# Designing an antibody Fv against Cmr5

The target is the CRISPR type III-B/RAMP module-associated protein Cmr5 from Chloroflexota, or possibly one domain of it.

Target sequence: MKTIEQELAKQVYDRVETFAEAHPVKDCPERKKYGGLAHKLPILVRTAGLAEALAFAQSRKKDEHRDKMLDDLAQALGKTDRNALADASRRAGLQEYVRLTRRTMLALKWFKRFAQSVLEVEATDEGDERGGS

Starting Fv, numbered sequentially along each chain (H: marks heavy, L: marks light, and unprefixed residues belong to the target): VH: QVQLVQSGAEVKKPGSSVKVSCKAFGGTYSLFSSSWVRQAPGQGLEWMGRINTEYGFTNYAQKFQGRVTLIADKSTNTAYMELSSLRSEDTAVYYCAGGFIGITPIADAIWGQGTMVTVSS VL: DIQMTQSPSSLSASVGDRVTITCRASQGVGSNAAWYQQKPEKAPKSLIYAASYLWSGVPSRFSGSGSGTDFTLTISSLQPEDFATYYCQQRLVSPFTFGGGTKVEIK

Folding the sequences together gives this model.
């Protein structure tokens, strides 16, 4: 018997692996943009809520690879694209919003994990990450 | 150098199944993913599916869904492609392509030599 | 499924010629395109990933360009060893479809 978490893991993995295969070089800027958002978006949802986090992520400077991450997230959650996910988050009633937020956070857990294990992008990597010494 | 070595040519009857192996050699690195592509005589390349060896997740082209099974054996560093209910249209060279973490990108950077599968009555 | 339409299907050229092969996706794939070279009776060899990046060991006379729906593979100065069939592939979504191929013949 598969859980919602196990099904989401497969959906997310398939999409992250697809991105990795299209951008196969470790440490390339494309992986850092995709993976950097995968690391940051869970934090944004926790601090600002789902609807605001999605709006903020889409208001940033347009980037094909960050947009791909958002589309992959939307599609893993059964939405057509990033705009459909954002619209659902703004239009949902309370019970649906809580459920959508919970499912989004579960999916983002896997995006973050596979950003590390498949794309080899760490939370502190350059680009959109805070630099460290 | 890392190499992918496939099993030998096979002649099969319609309605039977074939299982092609693809073993990674040449170093301490493990096959991370395996993609399968076929090519009928005189025709172009056709993507069939992929499998991840770490998690066992598979992804199949719809055309082959229900007939193709991809298998990975992490302990032997070998991937397998099994195609069932064979027809004459399945006569082709079958290629595996592998991705490796740590020394090469995950993508289809390394290809096996191909395995000819002939389906004839 | 995203279809990849390659042109020309074949061409003949002399050593030293500039050769251009095009590929069109049926819907936008961003920069998610790859190019492969296949010599007779050999496995394909990866040439280009992400539309424009060369795999290690690929001669610099090969280049790729394009995004969205239109992609180009260019060989700046054709060499005798470049006789082969070339394939594009989209890598955005499964199934990762190939173009029909372009056979390059050396005169």
């Amino acid at each position: 018997m598969k859980t919602i978490e196990q099904e989401l893991a497969k959906q997310v993995y398939d999409r992250v692996e697809t991105f990795a295969e299209a951008h196969p070089v470790k440490d390339c800027p494309e992986r850092k943009k995709y993976g950097g958002l995968a690391h940051k978006l869970p934090i944004l949802v926790r601090t600002a809520g789902l609807a605001e986090a999605l709006a903020f992520a889409q208001s940033r400077k347009k980037d094909e690879h960050r947009d791909k991450m958002l589309d992959d997230l939307a599609q893993a959650l059964g939405k057509t694209d990033r705009n459909a996910l954002a619209d659902a988050s703004r239009r949902a009633g309370l019970q649906e919003y809580v459920r959508l937020t919970r499912r989004t956070m579960l999916a983002l857990k896997w995006f973050k994990r596979f950003a590390q294990s498949v794309l080899e992008v760490e939370a502190t990597d350059e680009g959109d990450e805070r630099g460290g010494s | 150098q890392v190499q992918l070595v496939q099993s030998g040519a096979e002649v099969k009857k319609p309605g039977s199944s074939v299982k092609v192996s693809c073993k990674a050699f040449g170093g301490t690195y493990s096959l991370f993913s395996s993609s399968w592509v076929r090519q009928a005589p005189g025709q172009g390349l056709e993507w069939m599916g992929r499998i991840n060896t770490e998690y066992g997740f598979t992804n199949y082209a719809q055309k082959f869904q229900g007939r193709v099974t991809l298998i990975a054996d992490k302990s032997t560093n070998t991937a397998y492609m099994e195609l069932s209910s064979l027809r004459s249209e399945d006569t082709a060279v079958y290629y595996c392509a592998g991705g490796f973490i740590g020394i090469t990108p995950i993508a289809d950077a390394i290809w096996g030599q191909g395995t000819m599968v002939t389906v004839s009555s | 499924d995203i279809q990849m339409t390659q042109s020309p299907s074949s061409l003949s050229a002399s050593v030293g010629d500039r050769v251009t092969i095009t590929c069109r996706a049926s819907q936008g794939v961003g920069s998610n395109a790859a190019w492969y070279q296949q010599k007779p009776e050999k496995a394909p060899k990866s040439l280009i990933y992400a539309a424009s990046y060369l795999w290690s060991g690929v001669p610099s006379r090969f280049s790729g360009s394009g995004s969205g729906t239109d992609f180009t593979l260019t060989i700046s100065s054709l060499q005798p060893e470049d006789f082969a069939t070339y394939y594009c592939q989209q890598r955005l979504v499964s199934p990762f479809t190939f173009g029909g191929g372009t056979k390059v013949e050396i005169k």

Every structure and every change in binding described here is computed rather than measured.

## Variant 1

The replacements are F to Y at position H:57, which rests against K10 and Y13, and A to V at position L:50, which grazes A22 and H23. Benchmarked against the starting design, the variant ranks far lower for predicted binding. It has no reliable pose. Both replacements add bulk, so crowding is possible, but their effects cannot be separated.

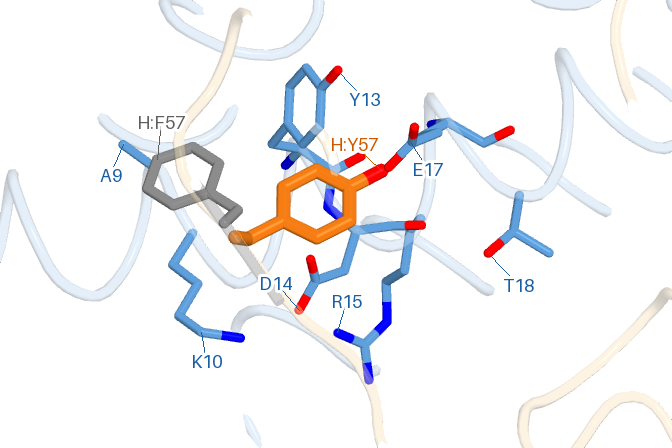
F to Y at H:57, overlaid on the earlier pose near K10 and Y13, with the old side chain gray, the new one orange and target residues blue. The close-ups each come from a single predicted structure, whose polar contacts are dashed; the text counts only contacts that most of the models share.

## Variant 2

This variant combines F to Y at position H:32, lightly touching Y13 and V118, with R to P at position L:91, which forms a salt bridge with E21 and contacts A22. Carrying both, the Fv is predicted to be a much weaker binder. The model cannot place it with confidence. Proline removes a charge partner for E21 and constrains the loop, either of which could contribute.

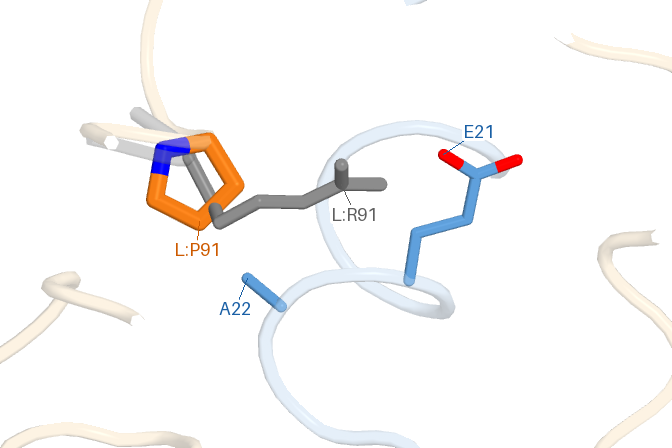
R to P at L:91, with E21 and A22.

## Variant 3

Here R becomes S at position H:50 and R becomes E at position L:91. Both arginines pair with E21, and H:R50 also bridges to E17 and hydrogen-bonds to T18 and the D14 backbone. If tested, the variant is expected to come out far behind the starting design. No dependable pose emerges. Removing two positive charges and adding a negative one probably suits this acidic surface poorly.

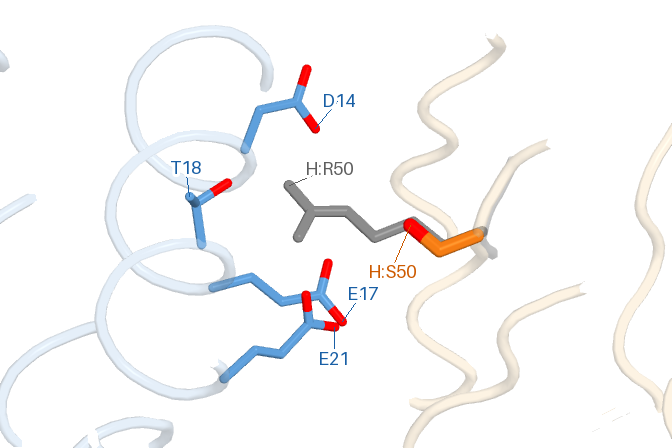
R to S at H:50, overlaid on the earlier pose near D14, E17, T18 and E21.

## Variant 4

The single replacement is S to Y at position L:94, where serine makes no lasting target contact. Benchmarked against the starting design, the variant ranks higher for predicted binding and is carried forward.

L:Y94 lies against D14 and hydrogen-bonds to E17, so its length and ring probably let it reach surface that serine cannot. The pose shifts: H:Y55 gains a hydrogen bond to S117 and H:N59 one to K10, while H:R50 loses its bonds to T18 and the D14 backbone.

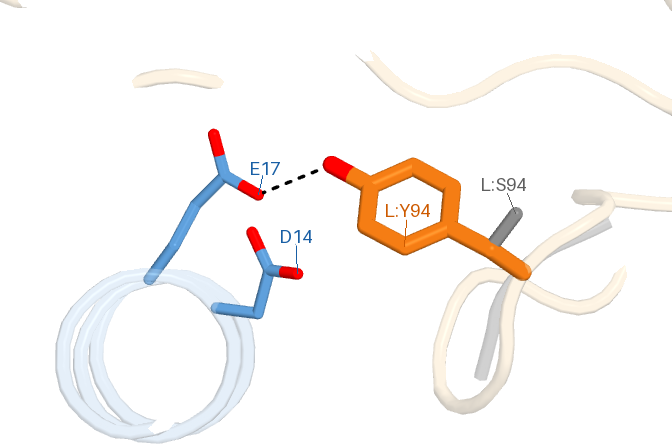
S to Y at L:94, with the old binder overlaid on the new pose near D14 and E17.

## Variant 5

The replacements are A to W at position H:107, which brushes E21, and Y to L at position L:94, which contacts D14 and E17. With these, the Fv is predicted to be a weaker binder than the best design so far. In a shifted pose, H:W107 covers A20, E21 and P24, but L:L94 only skims T18. The added tryptophan surface may not repay the lost tyrosine contacts, or may itself displace the binder.

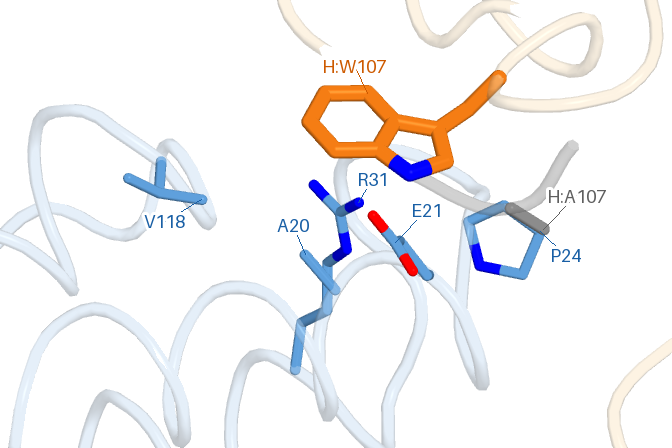
A to W at H:107, with the old binder overlaid on the new pose near A20, E21 and P24.

## Variant 6

This variant makes N to T at position H:52, which touches and hydrogen-bonds to Y13, and I to R at position H:106, which sits against E17 and A20. It is expected to come out ahead of the best design so far, and both replacements are kept.

H:T52 still contacts Y13, without the hydrogen bond. H:R106 only grazes E17, S117 and V118, and L:Y94 loses its bond to E17. These contacts do not explain the gain, although extra positive charge near the glutamates may help.

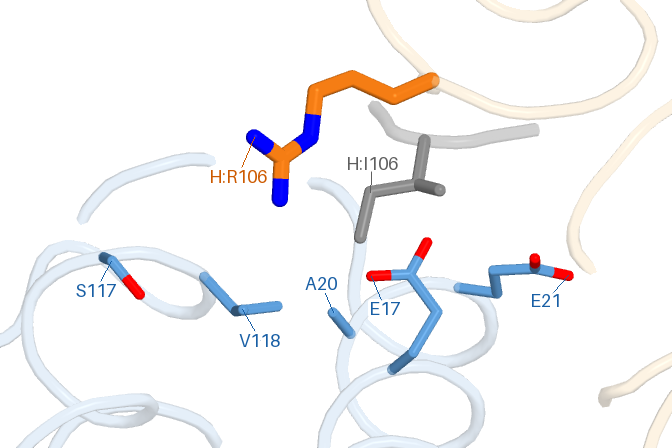
I to R at H:106, with E17, A20, E21, S117 and V118.

## Variant 7

Three replacements come together: R to G at position H:50, paired with E21; Y to Q at position H:55, against Y13 and F114; and Y to V at position L:53, against P24 and V25. Benchmarked against the best design so far, the variant ranks far lower for predicted binding. Its placement is uncertain. A salt bridge and two aromatic contacts are removed at once, and any of these losses could matter.

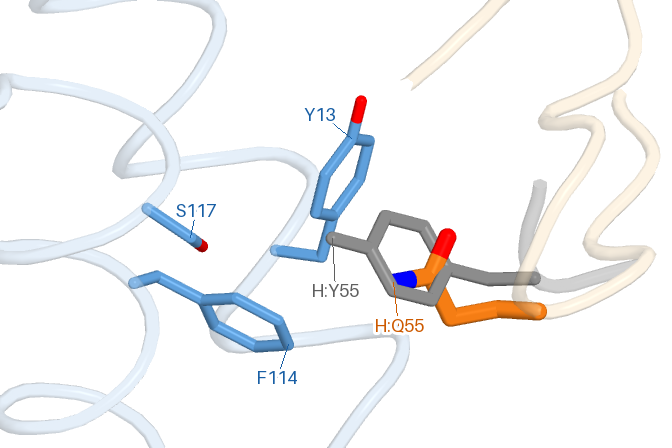
Y to Q at H:55, with Y13, F114 and S117.

## Variant 8

The replacements are F to R at position H:32, which contacts Y13; A to G at position H:107, which brushes E21; and S to Y at position L:31, which brushes A22. Carrying all three, the Fv is predicted to be a stronger binder, and it becomes the best design so far.

The new residues touch little: H:R32 has no persistent contact, H:G107 grazes E21, and L:Y31 grazes A22 and H23. Elsewhere, H:R106 settles against E17 and V118, and L:N32 against A22. The benefit may therefore be indirect, and no single replacement can be credited.

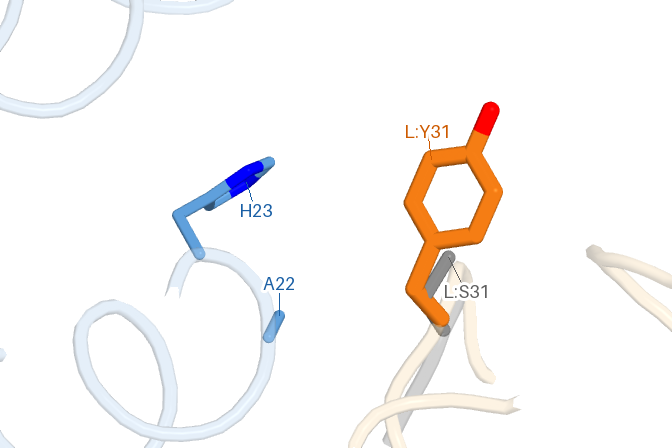
S to Y at L:31, with A22 and H23.

## Variant 9

Here R becomes K at position H:106, which bridges to E17 and contacts V118, and Y becomes H at position L:53, which lies on P24 and V25. If tested, the variant is expected to fall far behind the best design so far.

H:K106 holds no contact and L:H53 merely skims E30. The pose shifts, costing H:R50 both its salt bridges, while H:R32 pairs with E17 but approaches the like charge of R31. Keeping a charge and a ring seems insufficient, perhaps because their shapes also matter.

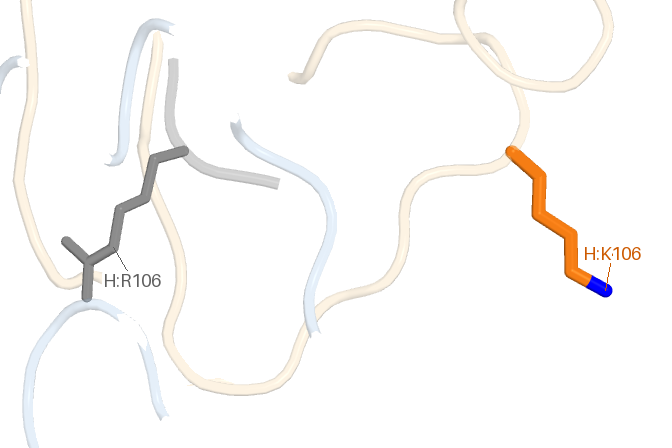
R to K at H:106, with the old binder overlaid on the new pose and no target residue near enough to draw.

## Variant 10

The replacements are R to K at position H:50, bridging E17 and E21; T to P at position H:58, grazing K10; and R to G at position H:106, against E17 and V118. Benchmarked against the best design so far, the variant ranks lower for predicted binding.

H:K50 pairs only with E17, H:P58 still grazes K10, and H:G106 just reaches E21. New hydrogen bonds, from the H:G107 backbone to E21 and from L:Y94 to D14, apparently cannot offset two lost salt bridges. Arginine's broad guanidinium group may span two carboxylates more easily than lysine's amine.

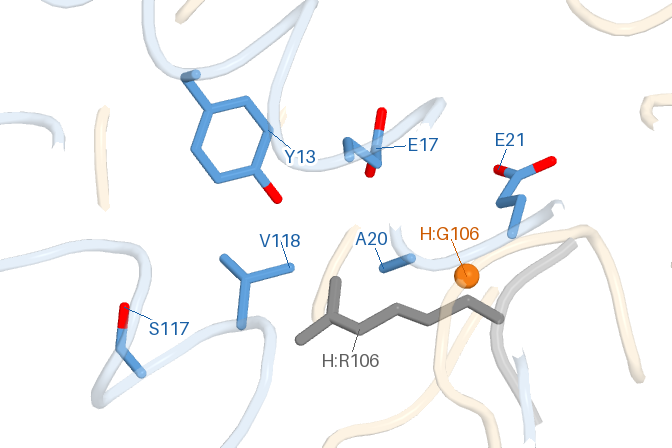
R to G at H:106, with E17, E21 and V118.

## Variant 11

F to Y at position H:57 now appears alone, where phenylalanine contacts A9, K10 and Y13. With it, the Fv is predicted to bind about as well as the best design so far, which is retained. H:Y57 keeps K10 and Y13, suggesting that the ring matters and the hydroxyl adds little. This points to L:V50 as the likelier problem in variant 1, although the background differs.

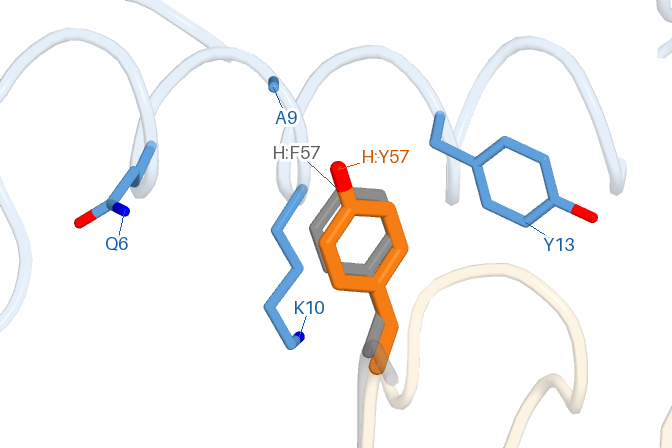
F to Y at H:57, with Q6, A9, K10 and Y13.

## Variant 12

The replacement is A to F at position L:50, which fits against A22 and P24. If tested, it is expected to come out far behind the best design so far. L:F50 contacts H23 instead, and the pose shifts. H:R106 no longer rests on E17 and V118, and L:N32 loses its hydrogen bond to the T18 backbone. Consistent with variant 1, the site seems to have room only for a small side chain.

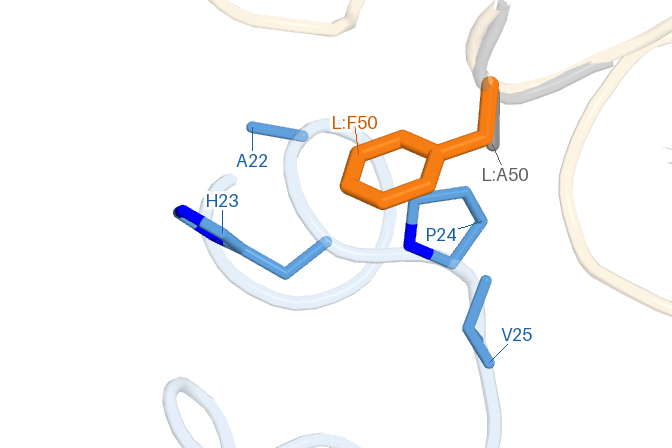
A to F at L:50, with the old binder overlaid on the new pose near A22, H23, P24 and V25.

## Variant 13

This variant combines R to Q at position H:50, bridging E17 and E21; R to S at position H:106, against E17 and V118; and L to I at position L:92, grazing T18. Benchmarked against the best design so far, it ranks far lower for predicted binding.

H:Q50 has no stable contact, H:S106 meets A20 and E21, and L:I92 still grazes T18. The pose moves and L:N32 loses T18 and A22. Neutral polar groups probably cannot stand in for the two charges.

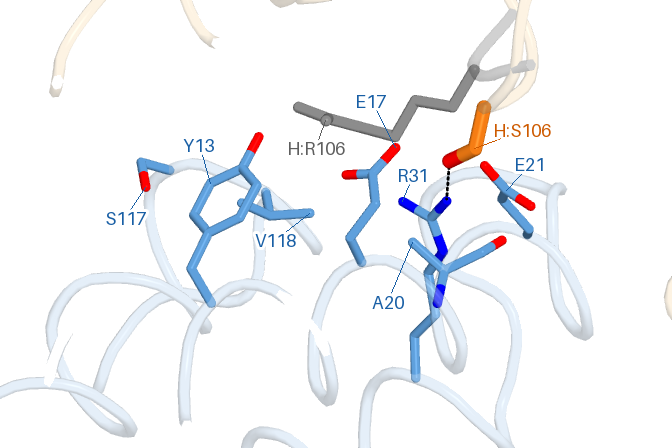
R to S at H:106, with E17, A20, E21 and V118.

## Variant 14

Two starting residues return: T to N at position H:52, against Y13, and Y to S at position L:31, brushing A22 and H23. Carrying both, the Fv is predicted to bind much more weakly than the best design so far.

H:N52 still contacts Y13, while L:S31 holds no contact. The pose shifts, breaking the H:R50 bridge to E21 and the hydrogen bonds from H:N59 to K10 and L:N32 to T18. The small local changes hardly explain this, but one or both replaced residues may help position the binder.

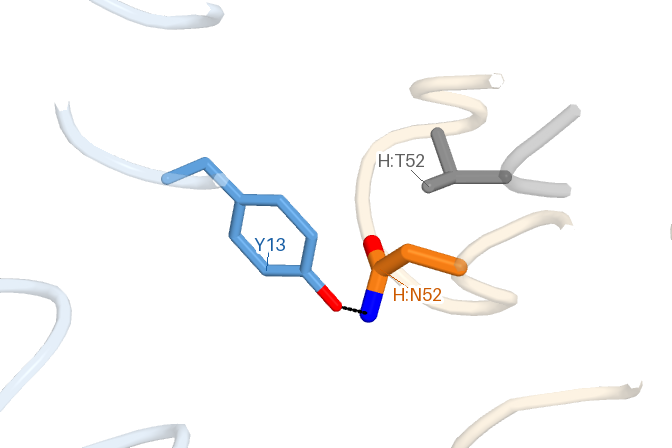
T to N at H:52, with Y13.

## Variant 15

The replacement is Y to T at position L:94, which lies against D14. If tested, it is expected to finish far behind the best design so far. L:T94 makes no lasting contact, the pose shifts, and the H:R50 bridge to E17 and H:N59 bond to K10 disappear. Like serine and leucine, threonine probably lacks the reach and flat surface to rest on D14.

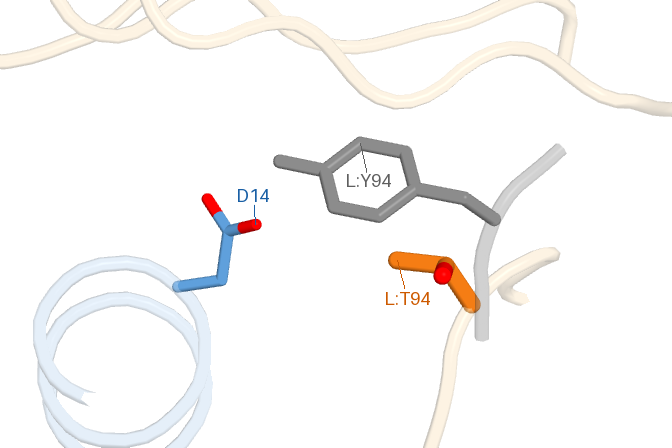
Y to T at L:94, with D14.

## Variant 16

The replacements are Y to R at position H:55, against Y13 and F114, and Y to F at position L:53, against P24 and V25. Benchmarked against the best design so far, the variant ranks far lower for predicted binding. No trustworthy pose results. Putting a charge on an aromatic patch is the more drastic change, but the missing hydroxyl at L:53 may also contribute.

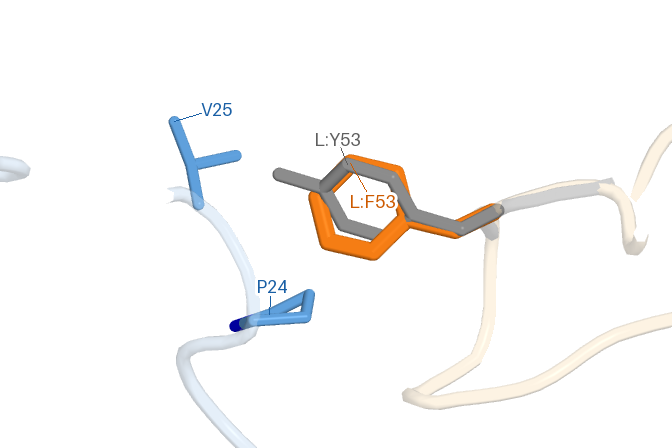
Y to F at L:53, overlaid on the earlier pose near P24 and V25.

## The resulting design

Variant 8 is the best design overall, with a confidently modelled interface and far better predicted binding than the start. It differs from the start by H:R32, H:T52, H:R106, H:G107, L:Y31 and L:Y94.

Its sequence: VH: QVQLVQSGAEVKKPGSSVKVSCKAFGGTYSLRSSSWVRQAPGQGLEWMGRITTEYGFTNYAQKFQGRVTLIADKSTNTAYMELSSLRSEDTAVYYCAGGFIGITPRGDAIWGQGTMVTVSS VL: DIQMTQSPSSLSASVGDRVTITCRASQGVGYNAAWYQQKPEKAPKSLIYAASYLWSGVPSRFSGSGSGTDFTLTISSLQPEDFATYYCQQRLVYPFTFGGGTKVEIK

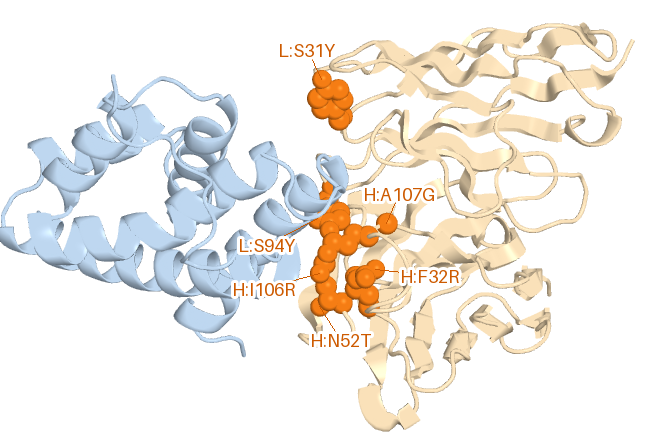
The final complex, with the target pale blue, the binder pale orange and side chains that differ from the start as orange spheres.

## What this target wants from a binder

The predictions favor positive charge facing the helical glutamates: H:R50 pairs with E17 and E21, H:R106 with E17, and L:R91 with E21. Every variant that replaces one of these arginines fares worse, even with lysine, although none does so in isolation.

Around this center, the predictions favor aromatic rings: H:Y55 on Y13 and F114, phenylalanine or tyrosine at H:57 on K10 and Y13, and L:Y49 and L:Y53 on the P24 loop. The clearest single-replacement evidence supports tyrosine at L:94, against D14, and a small residue at L:50, against A22 and P24. H:N59 and L:N32 supply hydrogen bonds, while H:T52 and L:Y31 appear worth keeping as a pair despite their modest contacts.

The models argue against neutralizing or reversing the arginine charges, enlarging L:50, shortening L:94, or giving up the tyrosines at H:55 and L:53, though those two are only ever replaced alongside other residues.